Changes to an antibody Fv against ribosome-binding factor A

The target is ribosome-binding factor A from Bacillota: MSNNKIQRINSELEKQISYVINYGLKDPRTQGGMISVLRVNAATDLKTAKVYLSFLNVEDPKETLKAIRSAAGFIKNELKHRMDIRNIPDLTFVLDDSIEYGMKITDIINKLNITDDKNED

The starting Fv, numbered sequentially along each chain, is: VH: QVQLVQSGAEVKKPGASVKVSCKASGYTFTRYLIHWVRQAPGQGLEWMGRIFLGSGTIKYAPRLQDRVTMTRDTSTSTVYMELSSLRSEDTAVYYCARIDPLISNDYWGQGTTVTVSS VL: DVVMTQSPLSLPVTLGQPASISCKSSQSLSYGYGTAKLHWFQQRPGQSPRRLIYKVSNRDSGVPDRFSGSGSGTDFTLKISRVEAEDVGVYYCMQEGQGPSTFGQGTRLEIK

Modelled complex:
Amino acid sequence: MSNNKIQRINSELEKQISYVINYGLKDPRTQGGMISVLRVNAATDLKTAKVYLSFLNVEDPKETLKAIRSAAGFIKNELKHRMDIRNIPDLTFVLDDSIEYGMKITDIINKLNITDDKNED
Amino acid sequence: QVQLVQSGAEVKKPGASVKVSCKASGYTFTRYLIHWVRQAPGQGLEWMGRIFLGSGTIKYAPRLQDRVTMTRDTSTSTVYMELSSLRSEDTAVYYCARIDPLISNDYWGQGTTVTVSS
Amino acid sequence: DVVMTQSPLSLPVTLGQPASISCKSSQSLSYGYGTAKLHWFQQRPGQSPRRLIYKVSNRDSGVPDRFSGSGSGTDFTLKISRVEAEDVGVYYCMQEGQGPSTFGQGTRLEIK
Repeated sequence: MSNNKIQRINSELEKQISYVINYGLKDPRTQGGMISVLRVNAATDLKTAKVYLSFLNVEDPKETLKAIRSAAGFIKNELKHRMDIRNIPDLTFVLDDSIEYGMKITDIINKLNITDDKNED
Repeated sequence: QVQLVQSGAEVKKPGASVKVSCKASGYTFTRYLIHWVRQAPGQGLEWMGRIFLGSGTIKYAPRLQDRVTMTRDTSTSTVYMELSSLRSEDTAVYYCARIDPLISNDYWGQGTTVTVSS
Repeated sequence: DVVMTQSPLSLPVTLGQPASISCKSSQSLSYGYGTAKLHWFQQRPGQSPRRLIYKVSNRDSGVPDRFSGSGSGTDFTLKISRVEAEDVGVYYCMQEGQGPSTFGQGTRLEIK
């Protein structure tokens, strides 16, 4: 799979996973605060993808992360209905609250000065 | 082409209920949110709630949550909004709309006028 | 609930001149590292509303480039660089998050 194609898939996964997390989950542990998808790293064979999350004003981050992880199958199934790719990867959710990641994103934004295809939910 | 077609106008007495339908076509129904928005005569837009058509997850406006019910029927691609214990203040045009924060262009139904009068 | 406050509520404008509409939220709309889910709608007389701008600054397809949006935090602005006769109507901001969505009270744009 070409590098440009995997990057487009990662961008689309980010948008669609954000949508399902923000609007599609019922578990009470996901209803408080804000949940952001920072980025998605899918494997080139599309068997697996790592999904990096950030929480704001979440009362119990560990319980919220557990709830999202337990919904991975549901989220994958919703993505099958929302995306036009042959196979949806298995999703692994990790909490990324690193200041280091935030600084990398700021640096990228400053260098690019681009408003095209924003990846935020 | 994406189209949202709502049920016809209703005249109701105070204390009754109204159920407005919104039939979607031209897209995969379960991929999107549907919002319900109303507008009283000469007034602004009031958000009533939203439903995610995949999971059926709902968020209601707090001011209306004890009187409004939203449902969907995926087999007919139809969303319903029911408002109970009607008051004269509920006289409005009721809209269903597909408003998606991730993709270009929203789509609105034609509106359903509900008149509540004794 | 997040209250959205628009100003001005009435905006008479001369054809060809710029127009600016302010929308302020009662809470910051900045969520995580992402752009706020703040949208702008136009309602022409006798019509259903139509979105012009989504997520602060993204123009919907078919919306003229004389419309632009900006802002962050609690302060957001819709600008029309050169008002045309077809721009008459009421403009609403709307915030959207995991909680309830809310509209501003509307700004009526008229040609003077």

All structures and binding effects described here are computed rather than measured.

Q: Would VH p.Arg31Tyr, p.Leu33Phe and p.Phe52Val leave the Fv binding any differently from the starting design, the first baseline?

A: Yes, it is predicted to bind more weakly. The changes remove a charge from CDR-H1 and move aromatic bulk there from CDR-H2. Neither design has a reliable position on the target, so contacts cannot explain the loss.

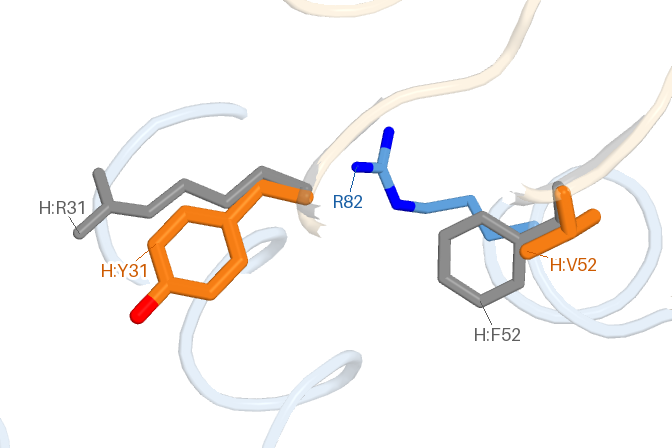
VH p.Arg31Tyr and p.Phe52Val are overlaid on the variant's pose near target Arg82, with old side chains gray, new ones orange and the target blue. The close-ups each come from a single predicted structure, whose polar contacts are dashed; the text counts only contacts that most of the models share.

Q: Does the variant with VH p.Thr28Gln, VH p.Arg31Tyr and VL p.Asn58Pro bind more tightly than the baseline does?

A: No, less tightly, by prediction. These CDR-H1 and CDR-L2 changes leave the binding mode uncertain. This variant and the previous one both put tyrosine at VH 31, but neither isolates its effect.

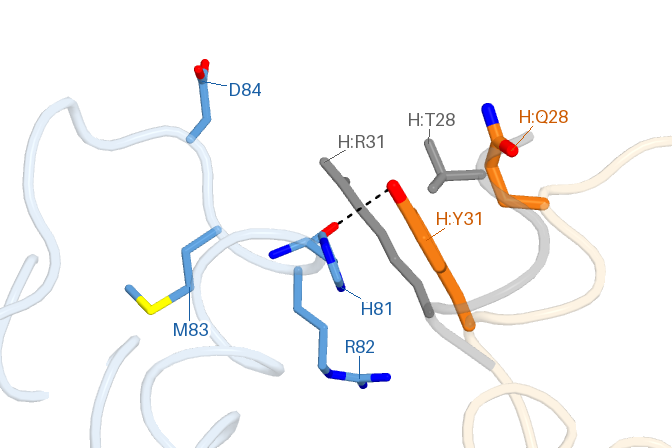
VH p.Arg31Tyr and p.Thr28Gln appear with target His81, Arg82, Met83 and Asp84.

Q: Would VH p.Thr57Pro hurt how the Fv sticks to the target?

A: Yes, it is predicted to hurt. Proline removes a hydroxyl and a backbone NH from CDR-H2 and restricts the loop's shape. Any of these could matter, but there is no dependable complex to judge from.

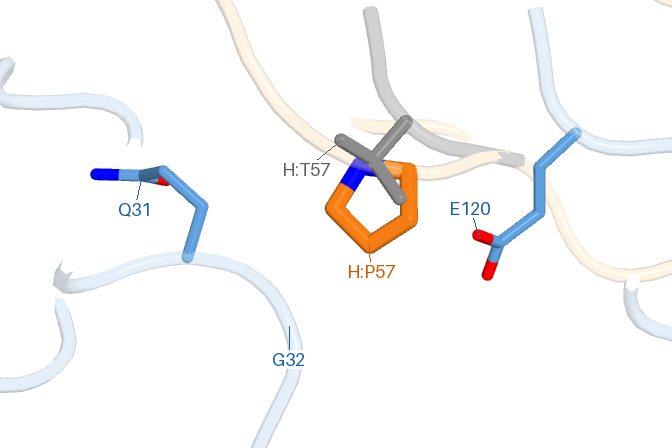
VH p.Thr57Pro is overlaid on the variant's pose with target Gln31, Gly32 and Glu120.

Q: Suppose VL p.Tyr33His is swapped in. Would that be an upgrade for binding?

A: No, the prediction is more of a wash. This variant can be placed on the target, but its CDR-L1 histidine only grazes target Leu38 and Ile99. The starting design remains the baseline.

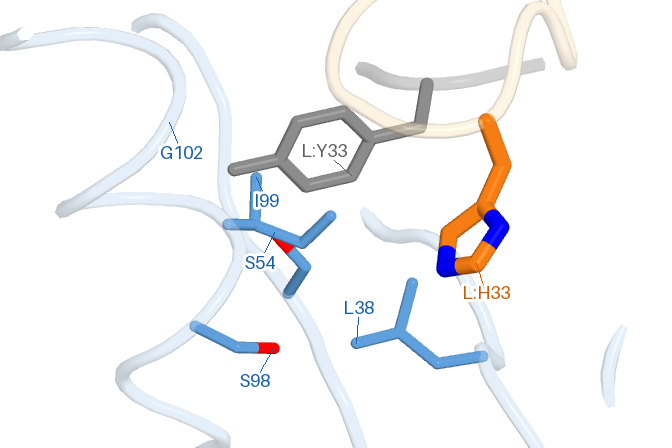
VL p.Tyr33His is shown with target Leu38, Ser98 and Ile99.

Q: Which label fits VL p.Tyr31Asn: beneficial, detrimental or neutral?

A: Beneficial, as modelled. Where the tyrosine design has no settled pose, this CDR-L1 asparagine rests against target Met34 and Leu56 and hydrogen-bonds to target Ser36. A compact amide may fit these strands better than a bulky ring. The variant becomes the baseline.

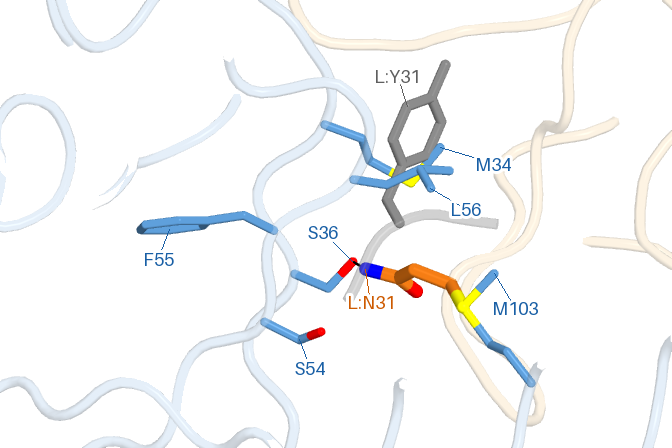
VL p.Tyr31Asn is overlaid on the variant's pose with target Met34, Ser36 and Leu56.

Q: True or false: VH p.Leu33Val, p.Gly54Gln and p.Thr57Asp would together boost affinity.

A: False; predicted affinity falls sharply. In the baseline, VH Leu33 lies against target Tyr23 and makes a backbone hydrogen bond to target Tyr19. VH Thr57 touches target Gly24 and Lys26 and hydrogen-bonds to that glycine's backbone, while VH Gly54 has no lasting contact. The variant has no reliable pose. Shortening the leucine or putting a charge beside the target backbone could be responsible, but the effects cannot be separated.

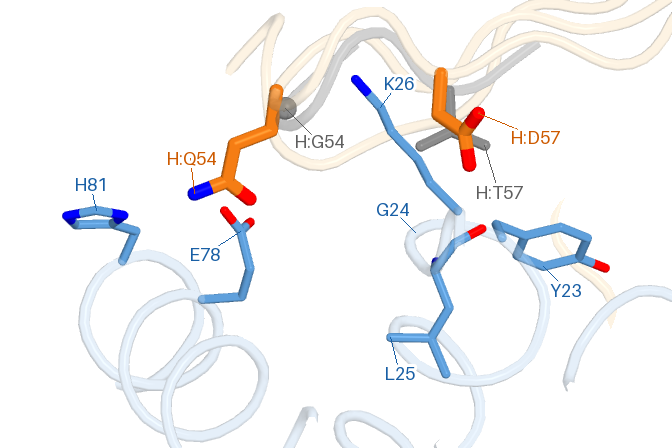
VH p.Thr57Asp and p.Gly54Gln are laid onto the baseline's pose with target Gly24, Lys26 and Glu78.

Q: Would VH p.Arg50Asp, VL p.Ser30Thr and VL p.Gly32Glu leave the Fv binding any differently from the baseline?

A: Yes, far more weakly, according to the prediction. Beforehand, VH Arg50 in CDR-H2 leans on target Tyr23. In CDR-L1, VL Ser30 brushes target Leu56 and VL Gly32 has no regular partner. Afterwards, the Fv cannot be placed with confidence. Reversing the charge beside target Tyr23 and losing a flexible glycine are both plausible causes.

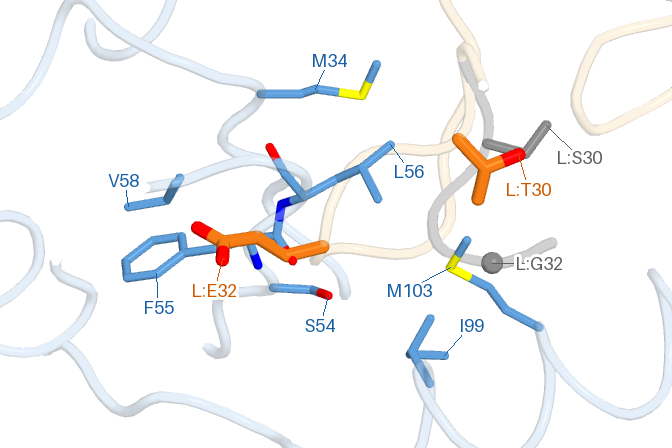
VL p.Gly32Glu and p.Ser30Thr are laid onto the baseline's pose with target Met34, Phe55 and Leu56.

Q: Does the variant with VH p.Arg31Leu, VL p.Gln98Asn and VL p.Pro100Tyr bind more tightly than the baseline does?

A: No, it is expected to bind less tightly. VH Leu31 keeps the arginine's packing and backbone hydrogen bond with target Arg82, but meets target His81 without hydrogen-bonding to its backbone. In CDR-L3, VL Gln98 touches target Asn22, Gly33 and Ile35, with a hydrogen bond to the first; the shorter asparagine reaches only the glycine. Neither residue at VL 100 makes steady contact. The lost hydrogen bonds may explain the decline, though no change is tested alone.

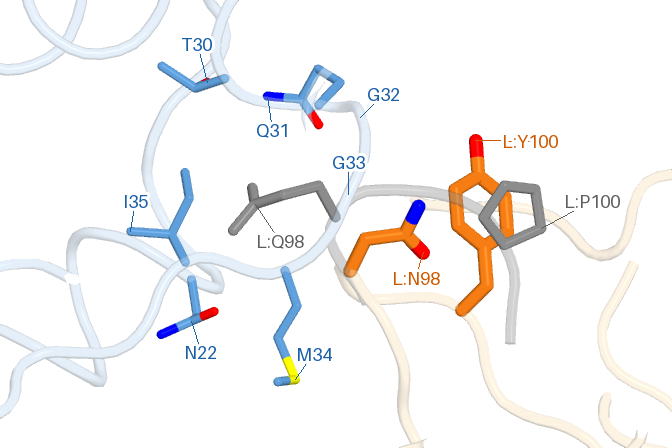
VL p.Gln98Asn and p.Pro100Tyr appear with target Asn22, Gly33 and Ile35.

Q: Would VH p.Ile103Glu hurt how the Fv sticks to the target?

A: No, it is actually predicted to help. Neither side chain at this CDR-H3 position holds a steady contact. Elsewhere, VH Asp100 stops packing against target Tyr19, and VH Arg31 comes close to the like charge of target Arg82. These contacts do not explain the gain. The glutamate is carried forward.

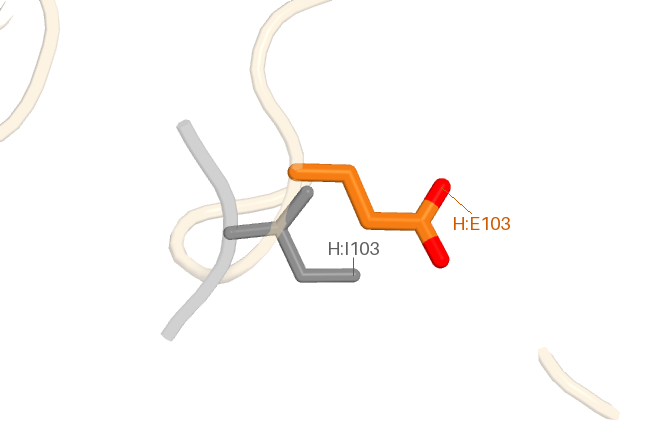
VH p.Ile103Glu is shown with no target residue near enough to draw.

Q: Suppose VH p.Phe52Val is swapped in alone. Would that be an upgrade?

A: No, it is a large predicted downgrade. The CDR-H2 phenylalanine lies against target Tyr19 and Gly24, whereas valine meets only target Tyr23. VH Arg31 and Ser55 lose their packing with target Arg82 and Phe74, respectively, and VH Asp100 loses its hydrogen bond to target Tyr19. A new hydrogen bond from VL Gln98 to target Asn57 does not compensate. The broad ring probably helps seat the VH loops on the target's helices.

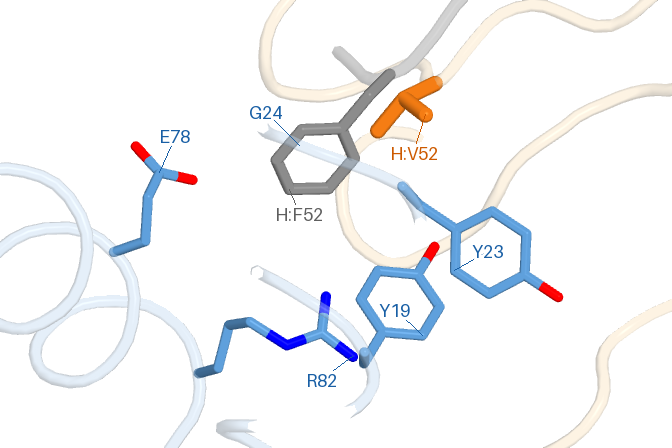
VH p.Phe52Val appears with target Tyr19, Tyr23, Gly24 and Arg82.

Q: Choose one label for VH p.Gly54Ser: beneficial, detrimental or neutral.

A: Beneficial, by prediction. The CDR-H2 glycine hardly reaches target Glu78, while serine hydrogen-bonds to it. A small hydroxyl suits a carboxylate on a helix surface, which likely explains the gain. VH Arg31 also no longer sits close to the charge of target Arg82, although VL Glu96 loses its packing with target Tyr23. The serine joins the baseline.

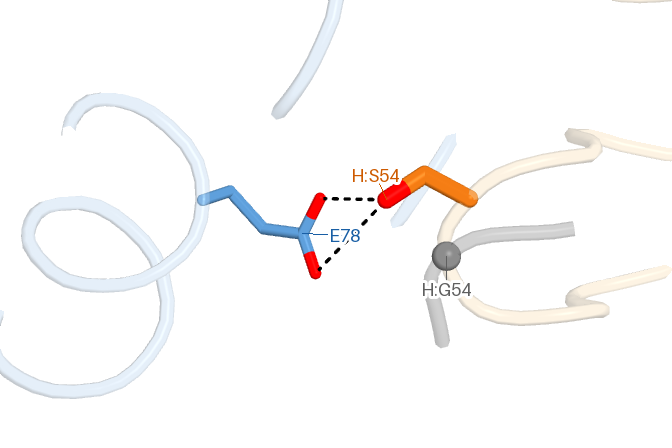
VH p.Gly54Ser is shown beside target Glu78.

Q: True or false: VL p.Tyr33His would boost affinity on this updated baseline.

A: False; computed affinity stays about level. Tyrosine rests on target Leu38 and Ile99, and histidine on target Leu38 and Ser98. Either ring appears adequate for this patch, and the baseline keeps its tyrosine.

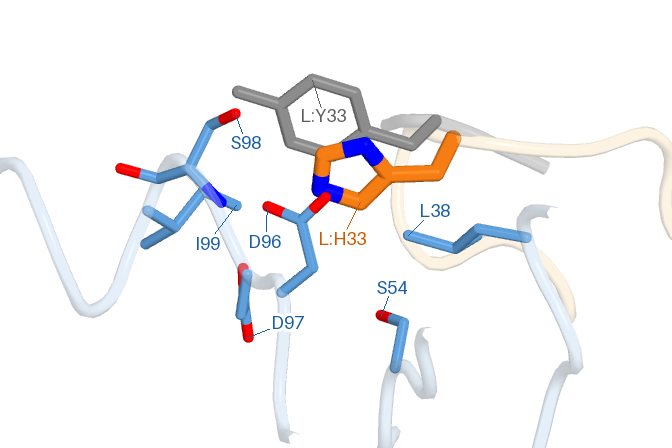
VL p.Tyr33His appears with target Leu38, Asp97, Ser98 and Ile99.

Q: Would VH p.Phe52Leu, VL p.Asn31Glu and VL p.Tyr33Met leave the Fv binding any differently from the baseline?

A: Yes, more weakly, as modelled. VH Phe52 spans target Tyr19, Tyr23, Gly24 and Arg82; leucine retains only the tyrosines. VL Asn31 hydrogen-bonds to target Ser54 and lies against target Leu56; glutamate merely skims target Leu56 and Asn57. At VL 33, methionine gives up target Leu38 and Ile99 for a faint touch on target Tyr101. All three positions lose contact, so each may contribute.

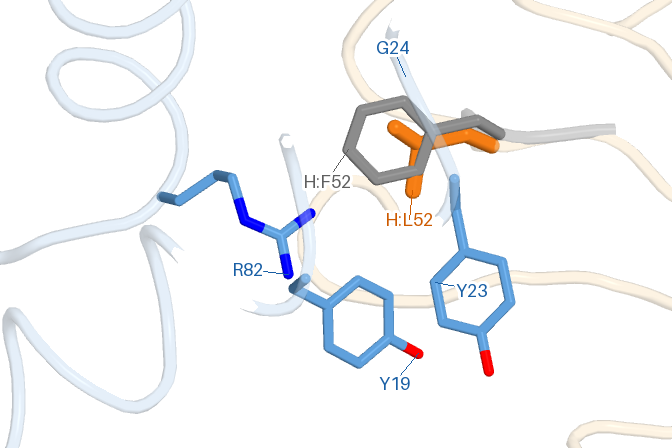
VH p.Phe52Leu is overlaid on the variant's pose with target Tyr19, Tyr23, Gly24 and Arg82.

Q: Does the variant with VH p.Leu102Tyr, VL p.Gln27Ser and VL p.Gly99Glu bind more tightly than the baseline does?

A: Yes, it is predicted to bind more tightly. In CDR-H3, tyrosine keeps leucine's contacts with target Lys15 and Tyr19 and adds target Ser18. The VL positions make only glancing contact: 27 stays by target Asn57, while 99 shifts from target Gln31 and Gly33 to target Asn22 and Tyr23.

Elsewhere, VH Arg50 gains a hydrogen bond to the backbone of target Tyr23, VH Ser54 gains one to target Arg82, and VH Phe52 reaches target Val20. VH Leu33, VH Pro101 and VL Asn31 lose packing with target Tyr19, Tyr23 and Leu56, respectively. Wider coverage of the helix may help, but the gain belongs to the three changes as a set, and all are carried forward.

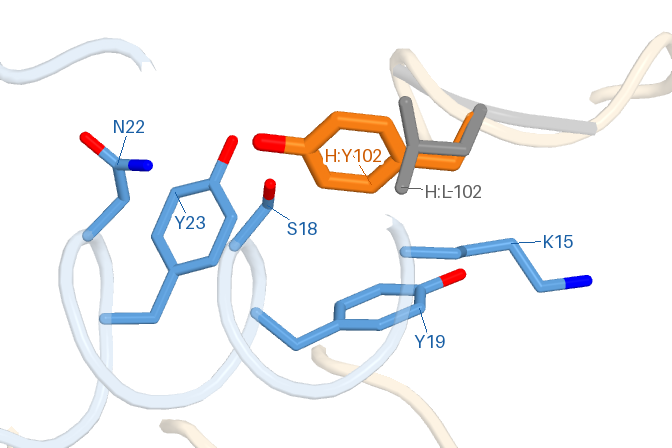
VH p.Leu102Tyr appears with target Lys15, Ser18 and Tyr19.

Q: Would VH p.Arg50Met hurt how the Fv sticks to the target?

A: Yes, it is expected to hurt. Methionine still lies against target Tyr23 but cannot donate arginine's hydrogen bond to that residue's backbone. VH Leu33 and Pro101 regain their packing, and VH Lys59 hydrogen-bonds to the backbone of target Asn22. A decline despite these gains suggests that arginine's polar tip matters, and the arginine stays.

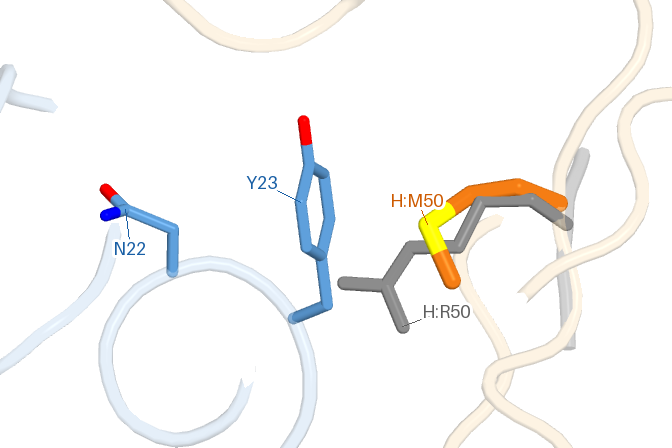
VH p.Arg50Met is shown with target Asn22 and Tyr23.

Q: Suppose VH p.Tyr102Asp is swapped in. Would that be an upgrade?

A: No, a predicted downgrade. Tyrosine covers target Lys15, Ser18 and Tyr19, while aspartate touches only the lysine. New contacts from VL Tyr33 to target Ser98 and from VL Gln98 to target Met34 do not make up the difference. Covering the helix seems to matter more here than offering the lysine an opposite charge.

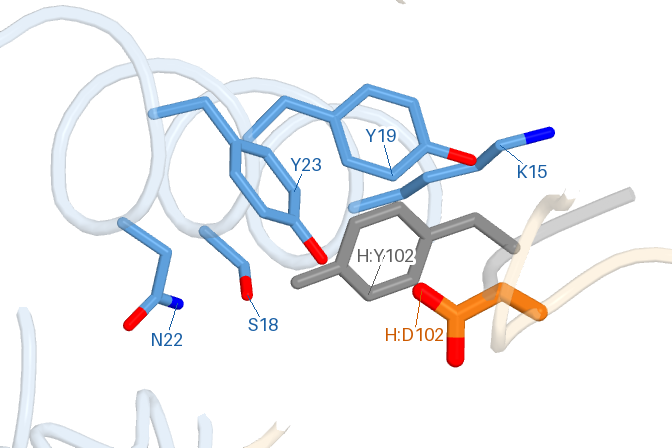
VH p.Tyr102Asp appears with target Lys15, Ser18 and Tyr19.

The best design overall carries VH p.Gly54Ser, p.Leu102Tyr and p.Ile103Glu with VL p.Gln27Ser, p.Tyr31Asn and p.Gly99Glu. It has a confidently modelled interface and is predicted to bind far better than the start.

Its sequence is: VH: QVQLVQSGAEVKKPGASVKVSCKASGYTFTRYLIHWVRQAPGQGLEWMGRIFLSSGTIKYAPRLQDRVTMTRDTSTSTVYMELSSLRSEDTAVYYCARIDPYESNDYWGQGTTVTVSS VL: DVVMTQSPLSLPVTLGQPASISCKSSSSLSNGYGTAKLHWFQQRPGQSPRRLIYKVSNRDSGVPDRFSGSGSGTDFTLKISRVEAEDVGVYYCMQEGQEPSTFGQGTRLEIK

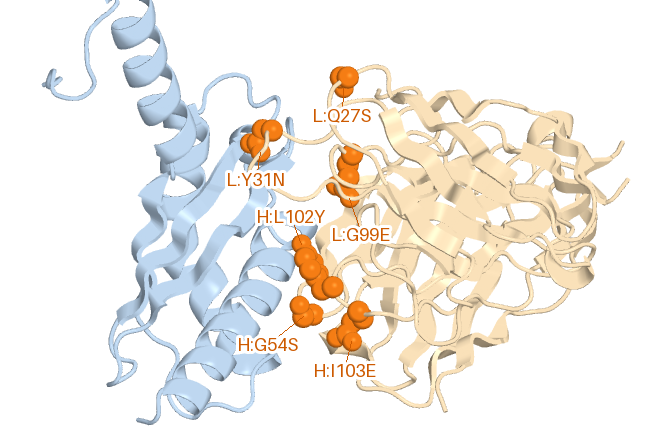
The whole final complex shows the target in pale blue and the Fv in pale orange, with side chains that differ from the start as orange spheres.

Against this target, the predictions favor large side chains covering the helix from target Lys15 to Gly24. The clearest cases are phenylalanine at VH 52, tyrosine at VH 102, and arginine at VH 50, which both packs against target Tyr23 and hydrogen-bonds to its backbone. In supporting contacts, VH Leu33 rests on target Tyr23, while VH Asp100, VL Glu96 and VH Thr57 hydrogen-bond to the target's Tyr19, Tyr23 and Gly24 backbone, respectively.

Around this core, the predictions favor polar side chains of suitable length. Serine at VH 54 reaches target Glu78 and Arg82, with VH Thr30 and Arg31 also holding that arginine. Asparagine at VL 31 hydrogen-bonds to target Ser54, and VL Gln98 and the VL Ser28 backbone engage target Asn57. Glutamate is favored at VH 103 and forms a salt bridge with target Lys15 in the final model, although that contact is absent when the change is first made. VL 33 accepts tyrosine or histidine.

The predictions argue against valine at VH 52, aspartate at VH 102, methionine at VH 50, proline at VH 57 and a bulky tyrosine at VL 31. Acidic residues at VH 50, VH 57, VL 31 or VL 32, and a shorter side chain at VL 98, also call for caution, though they appear only in combination with other changes.